# Nanobody design against a Gcp-like protein

The starting design is a nanobody (VHH) that lays its three CDR loops across helices and an adjoining loop of its target, a Gcp-like domain-containing protein from Candidatus Woykebacteria. All structures and binding outcomes here are computed, not measured.

Target: MKLLIDTREAKVAKITVFKDRKTIAEVVGTSPLITIEKALNKLKLKLTDLDEIDYEKGPGSFTGLKVGAAISNTLNWLLKGKNKFEEPTYE

Starting nanobody: QVQLQESGGGLVMTGGSLRLSCAVSGRTSSILAMAWFRQAPGKEREFVSGMFWIDGSTYSADSVKDRFTISRDKTKNTVYLQMNSLKPEDTAVYYCAALVPRITLRLGSPSRYDYWGQGTQVTVSS

Folding the sequences together gives this model.
Amino acid sequence: MKLLIDTREAKVAKITVFKDRKTIAEVVGTSPLITIEKALNKLKLKLTDLDEIDYEKGPGSFTGLKVGAAISNTLNWLLKGKNKFEEPTYE
Amino acid sequence: QVQLQESGGGLVMTGGSLRLSCAVSGRTSSILAMAWFRQAPGKEREFVSGMFWIDGSTYSADSVKDRFTISRDKTKNTVYLQMNSLKPEDTAVYYCAALVPRITLRLGSPSRYDYWGQGTQVTVSS
């Protein structure tokens, strides 16, 4: 399962979910995190059911692209590892 | 900016129960995850229980998973920790913490969580 975050247009969040490269849901909203929640609820999925989280890199709104990148990167980082909520050990 | 305020700590007998609350205010729409941590005197802060905000799924440390339950009330922007069958070793300051999206993930960050409450003392007497 892949989730794609599209915030290339300012104040618009399009969330697409793919199974085997086929679109199985597409949800549009104004808040990226709320729109992701709606997409997962529609499919009865949890974040841990996703194999891949990615974002649209452009072209588009500078602020919108940064929001998409931040959410995607932070979710990927948070979901990695055996215990996803523990304080990480750095260095 | 997110502000967190814990409440509900206190003195309780072994075997008793407490419910901690964490009031969340500010830019709450940006929260990805919430968690409870605790720190006993002379020990490192340790994870207790956490929740992904987006889907409500939870995970608790093995030492407490049968006794502690994290929950939320989205209408009140409040996170709870229900602590049952309390033991003297549960004595600690309990903190709630919040994680938000980061533009840059930096190595060497002292904490995965961006925002912390001030803590609430829980004391379990024998």

Numbering is sequential along each chain rather than by an antibody scheme, and mutations are always in the nanobody.

The nanobody's Leu32 (CDR1), Phe52 and Ile54 (CDR2), and Leu99 and Pro101 (CDR3) cover a largely hydrophobic target surface that includes Leu33, Ile71, Leu75 and Leu78. Several nanobody aromatics gather around target Phe85, while Arg112 of CDR3 holds the neighboring backbone.

## The CDR loops on the hydrophobic surface

Round 1 tries Ile31Glu/Leu32Ile, and predicted binding is weaker. Ile31 only grazes the target, but Leu32 rests on target Leu33, Thr74 and Leu75. The variant cannot be placed reliably; altered branching or a charge beside this patch may be responsible.

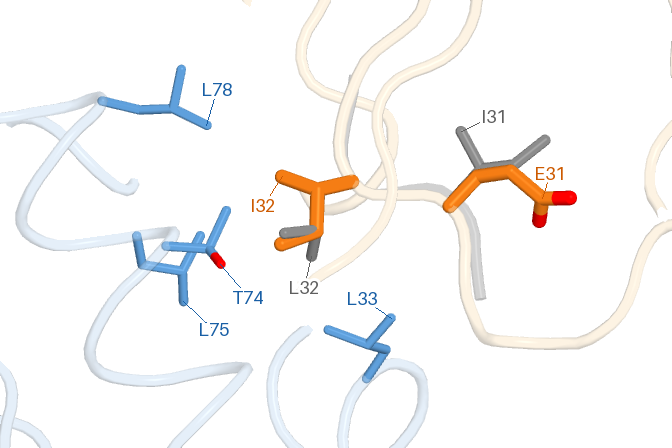
Ile31Glu/Leu32Ile, with old side chains gray, new ones orange, and target Leu33, Thr74, Leu75 and Leu78 blue. The close-ups each come from a single predicted structure, whose polar contacts are dashed; some don't hold up in repeat predictions, and the text doesn't count them.

In round 2, Phe52Trp/Leu99Pro is predicted to diminish binding greatly. Both original residues touch target Leu78, and no dependable pose remains. Tryptophan may be too large, and proline could distort CDR3.

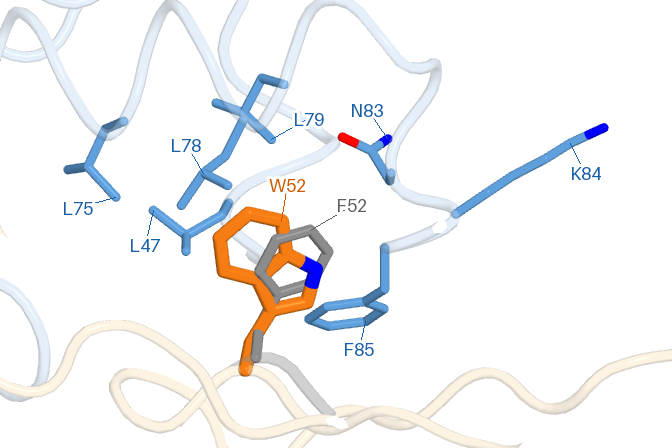
Phe52Trp among target Leu47, Leu78, Leu79 and Phe85.

With Ala33Asn/Ser109Pro/Arg112Lys in round 3, predicted binding is weaker. Ala33 lies at the edge of target Leu78 and Phe85, Ser109 has no lasting contact, and Arg112 hydrogen-bonds to the backbone of target Lys84. The new pose is uncertain, but polar asparagine may suit its hydrophobic neighbors poorly.

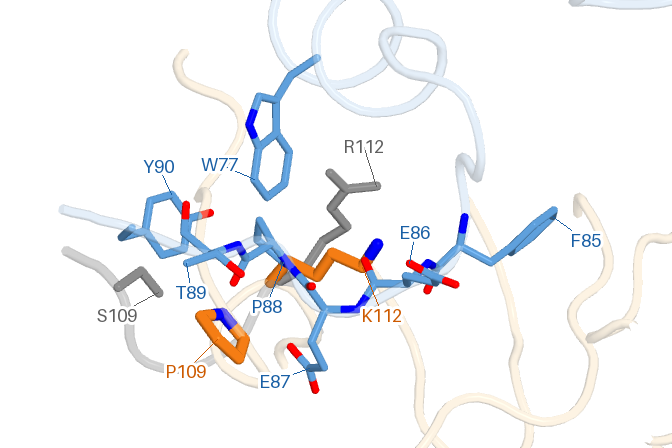
Arg112Lys and Ser109Pro overlaid on the earlier pose, near target Trp77, Glu87 and Pro88.

Round 4 brings Ala33Ser/Asp55Glu/Leu99Gln, and predicted binding is much weaker. Asp55 originally hydrogen-bonds with target Lys46 and Leu47, while Leu99 covers target Thr74 and Leu78. Lengthening the first or making the second polar could spoil these fits, though no trustworthy pose confirms it.

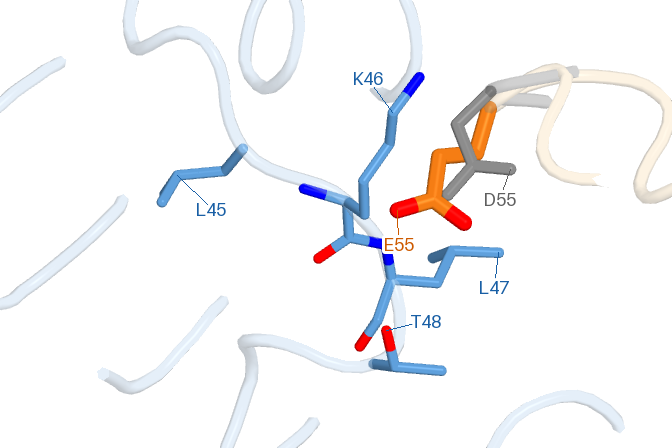
Asp55Glu overlaid on the earlier pose, beside target Lys46 and Leu47.

Phe52Tyr/Ile54Phe/Tyr59Asp, in round 5, is predicted to diminish binding sharply. Ile54 nestles against target Ile36 and Leu75, and Tyr59 against target Phe85. The variant's placement is unresolved; extra CDR2 bulk and the loss of a ring beside target Phe85 are plausible causes.

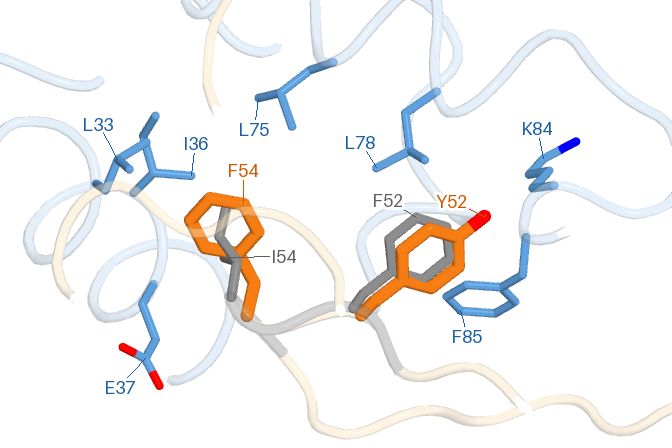
Ile54Phe and Phe52Tyr with target Ile36, Leu75, Leu78 and Phe85.

Round 6 tests Phe52Leu/Ile54Gly/Arg102Leu, and predicted binding is far weaker, with no settled pose. Glycine removes the side chain that meets target Ile36 and Leu75, which probably costs packing. Arg102's contact with target Trp77 may also suffer.

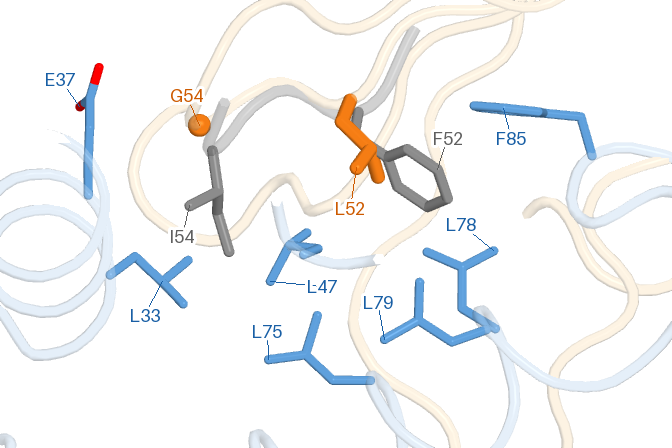
Phe52Leu and Ile54Gly overlaid on the earlier pose, with target Leu47, Leu75 and Phe85.

## CDR2, CDR3 and the target's Phe85 loop

Round 7 applies Met51Arg/Leu107Phe/Arg112Tyr, still to the starting design, and predicted binding is weaker. None of the new side chains engages the target steadily. Arg112's packing against target Trp77 and Pro88 and its bond to target Lys84 disappear, which may explain the decline.

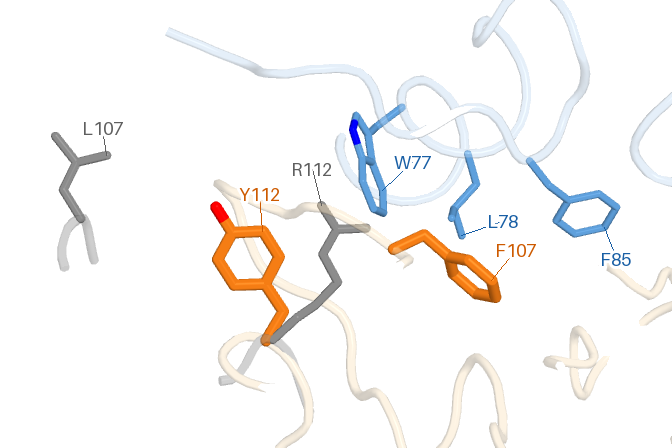
Arg112Tyr and Leu107Phe near target Trp77, Leu78 and Phe85, with the old nanobody overlaid on the new pose.

In round 8, Phe52Leu/Trp53Leu is predicted to boost binding greatly. Leu52 keeps target Leu47 and Phe85, and Leu53 brushes target Glu37 where tryptophan had no stable partner. Although some contacts lapse, Leu32 gains target Leu78, Ile54 gains target Leu40, and framework Arg72 forms a salt bridge with target Glu37. The smaller pair may let its neighbors settle closer. This becomes the best design so far.

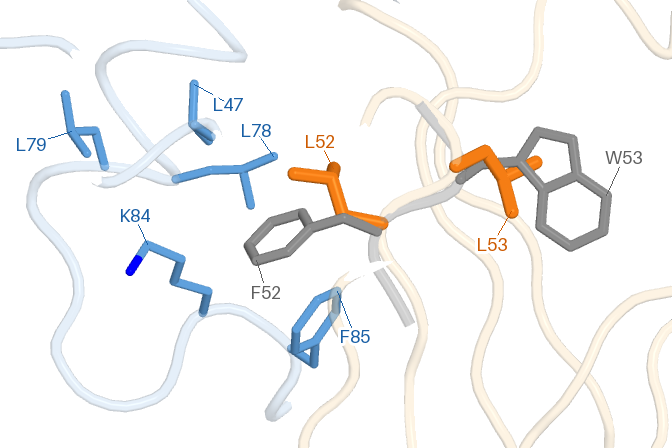
Phe52Leu/Trp53Leu with target Leu47, Leu78 and Phe85.

Predicted binding with round 9's Tyr59Arg/Arg112Tyr is much weaker. Arg59 trades a hydrogen bond to target Asn83 for a salt bridge to target Glu86. Tyr112 still touches target Trp77 but loses arginine's hydrogen bonds to target Asn83, Lys84, Glu86 and Glu87, a network the new bridge apparently cannot replace.

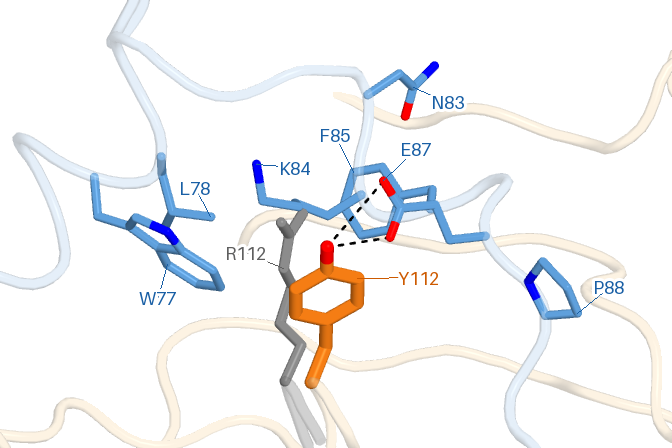
Arg112Tyr beside target Trp77, Asn83, Lys84 and Glu87.

Round 10 combines Pro101Lys/Arg112Tyr, which is predicted to diminish binding severely. No reliable complex emerges. Besides endangering the same network, the mutations put a charge where Pro101 fits against nonpolar target Leu33, Ala70 and Ile71, a likely mismatch.

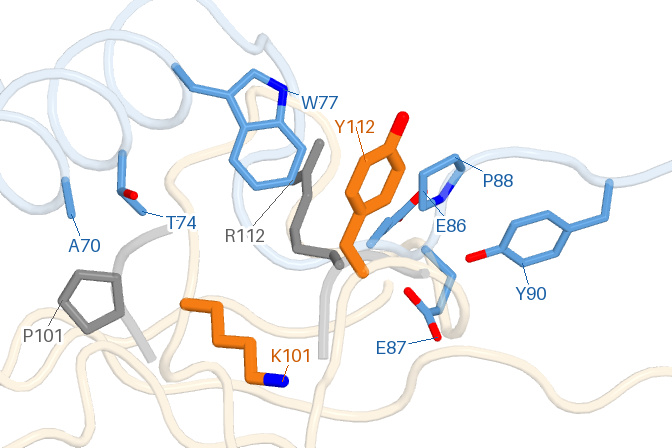
Pro101Lys/Arg112Tyr overlaid on the earlier pose, with target Ala70, Trp77 and Glu87.

Round 11 brings Ala33Met/Val100Thr/Thr104Arg, and predicted binding is stronger. Where Ala33 met only target Phe85, methionine also reaches target Leu78. Nanobody positions 100 and 104 make no persistent contact before or after, so the longer nonpolar side chain is a plausible, unisolated contributor. All three mutations carry forward.

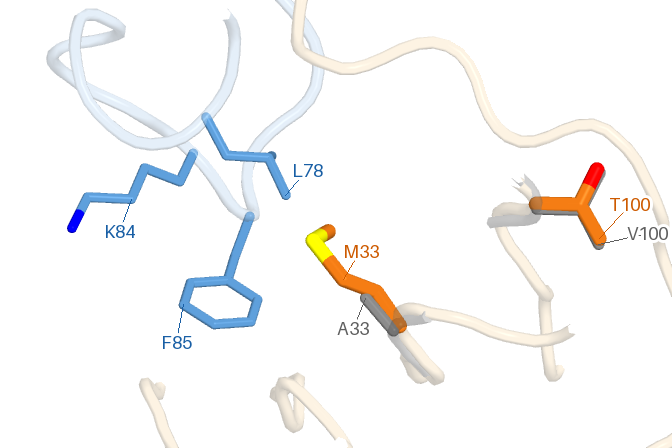
Ala33Met and Val100Thr with target Leu78, Lys84 and Phe85.

With Leu52Tyr/Arg112Tyr in round 12, predicted binding is far weaker. Both tyrosines add contacts along the target's Phe85 loop, which Arg112 now hardly touches. However, Leu32 loses target Leu78 and Ile54 loses target Ile36, so the rings may disturb seating on the helices.

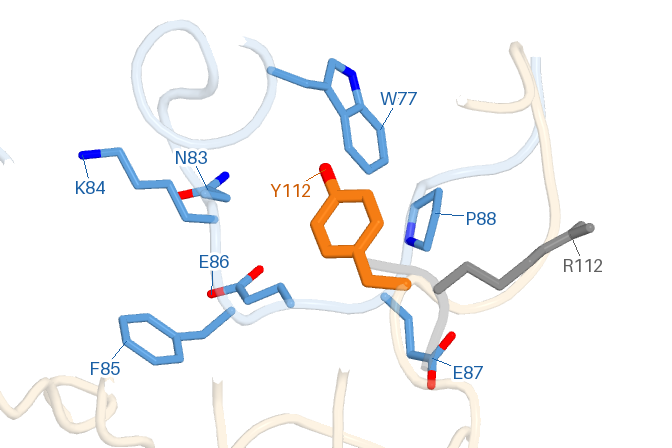
Arg112Tyr with target Trp77, Lys84, Glu86 and Pro88.

## Packing against the target helices

Met33Glu/Pro101Asn/Arg102Lys, in round 13, is predicted to diminish binding greatly. The pose becomes uncertain. Glutamate beside target Leu78 and Phe85, and asparagine beside target Ile71, would both replace hydrophobic packing with groups that are costly to bury.

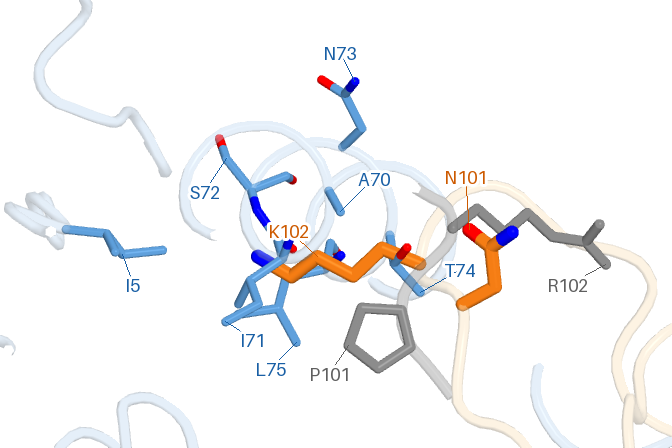
Pro101Asn and Arg102Lys overlaid on the earlier pose, with target Ala70, Ile71 and Thr74.

Round 14 tries Leu32Phe/Ile54Ala/Pro101Asn, and predicted binding is much weaker. Leu32 and Ile54 share target Leu75, while Leu32 and Pro101 share target Leu33. The variant finds no convincing placement, perhaps because size and polarity change across this connected patch at once.

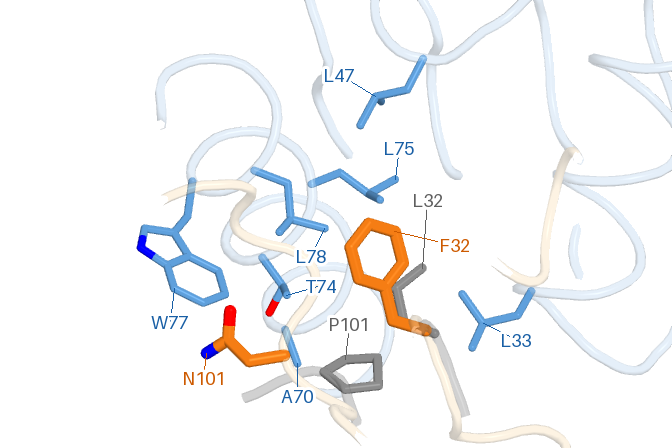
Pro101Asn and Leu32Phe overlaid on the earlier pose, with target Leu33, Ala70 and Leu75.

In round 15, Leu53Val/Ile54Phe leaves predicted binding far weaker. Val53, like leucine, only skims target Glu37. Phe54 keeps most of isoleucine's partners but loses target Leu40, and Leu32 slips off target Leu78, suggesting that a flat ring fits less well than a branched chain.

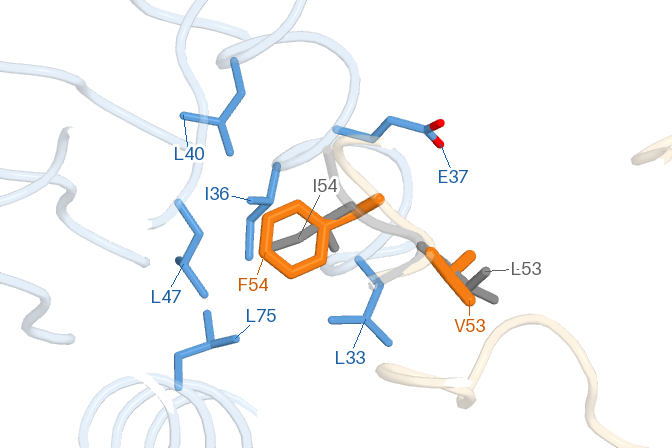
Leu53Val/Ile54Phe with target Ile36, Glu37, Leu40 and Leu75.

Round 16's Leu53Phe/Pro101Asp is predicted to diminish binding sharply. Phe53 stays peripheral, while Asp101 sits among hydrophobic target Leu33, Val67 and Ile71, probably a poor home for a carboxylate. The nanobody shifts: Leu32 leaves target Leu75 and Leu78, and Arg102 loses its backbone bond to target Thr74.

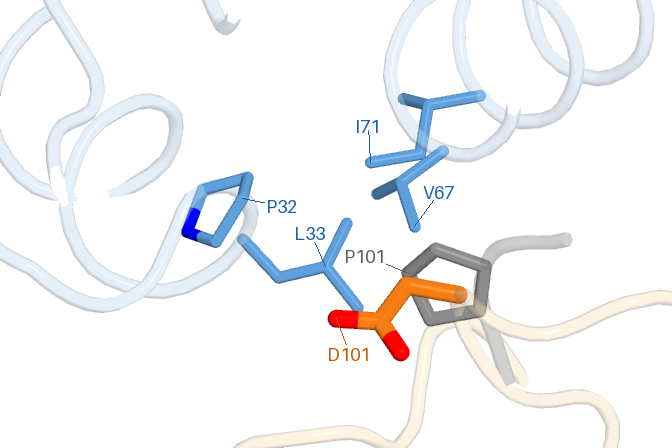
Pro101Asp with target Leu33, Val67 and Ile71, the old nanobody overlaid on the new pose.

## CDR1 and the far end of CDR3

Round 17 tests Met33Ala/Pro110Ala/Arg112Glu, and predicted binding is much weaker. Ala33 gives up target Leu78, and Ala110 stays clear of the target. Glu112 touches target Trp77 but may be repelled by target Glu86 and Glu87. The nanobody moves, breaking Tyr113's bond to the backbone of target Phe85.

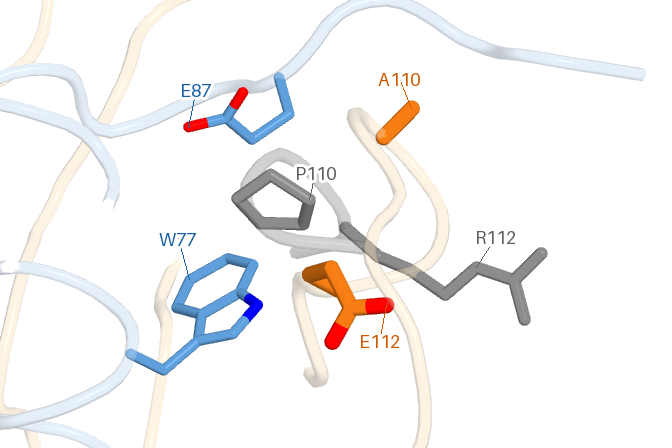
Arg112Glu and Pro110Ala with target Trp77 and Glu87.

Round 18 tests Ser29Asp/Pro110Ala/Arg112Lys, which is predicted to boost binding. Asp29 keeps serine's contact with target Ile34 and adds a hydrogen bond to target Ser31, while Ala110 just reaches target Glu87. Replacing a nearly disengaged arginine, Lys112 lies against target Trp77 and hydrogen-bonds with target Lys84 and Glu87. Either end of the interface could supply the gain, and all three mutations are kept.

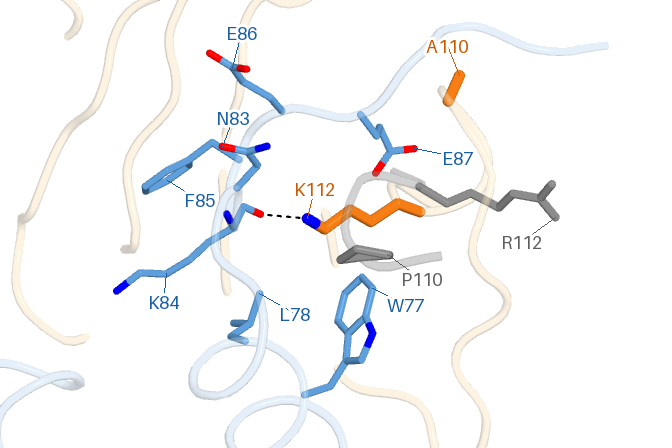
Arg112Lys and Pro110Ala with target Trp77, Lys84 and Glu87.

## The whole interface

The best design overall combines rounds 8, 11 and 18: Ser29Asp/Ala33Met/Phe52Leu/Trp53Leu/Val100Thr/Thr104Arg/Pro110Ala/Arg112Lys. Its interface is modelled confidently, and its predicted binding is far stronger than that of the starting design.

Final nanobody: QVQLQESGGGLVMTGGSLRLSCAVSGRTDSILMMAWFRQAPGKEREFVSGMLLIDGSTYSADSVKDRFTISRDKTKNTVYLQMNSLKPEDTAVYYCAALTPRIRLRLGSASKYDYWGQGTQVTVSS

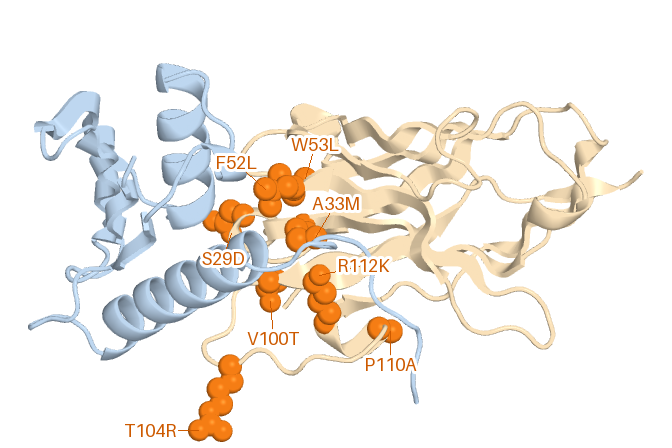
The final complex, with the target pale blue, the nanobody pale orange and side chains changed from the start as orange spheres.

Because every round changes several residues, preferences at single positions are inferences. The predictions favor an aliphatic core on the nanobody: Leu32, Ile54 and Pro101 against the target helices, Met33 reaching target Leu78 and Phe85, and leucines at 52 and 53. Nanobody Phe47 and Tyr59 supply aromatic packing against target Phe85.

Around that core, they favor polar anchors: Asp29 at target Ser31, Asp55 at target Lys46 and Leu47, Arg72 and Lys74 at target Glu37, and lysine or arginine at 112 along the target's Phe85 loop. The backbones of Arg102 and Ile103 tie CDR3 to target Thr74 and Asn73.

The predictions disfavor polar or charged residues at nanobody positions 33 and 101, tyrosine or tryptophan at 52, a ring or a very small residue at 54, and tyrosine or glutamate at 112.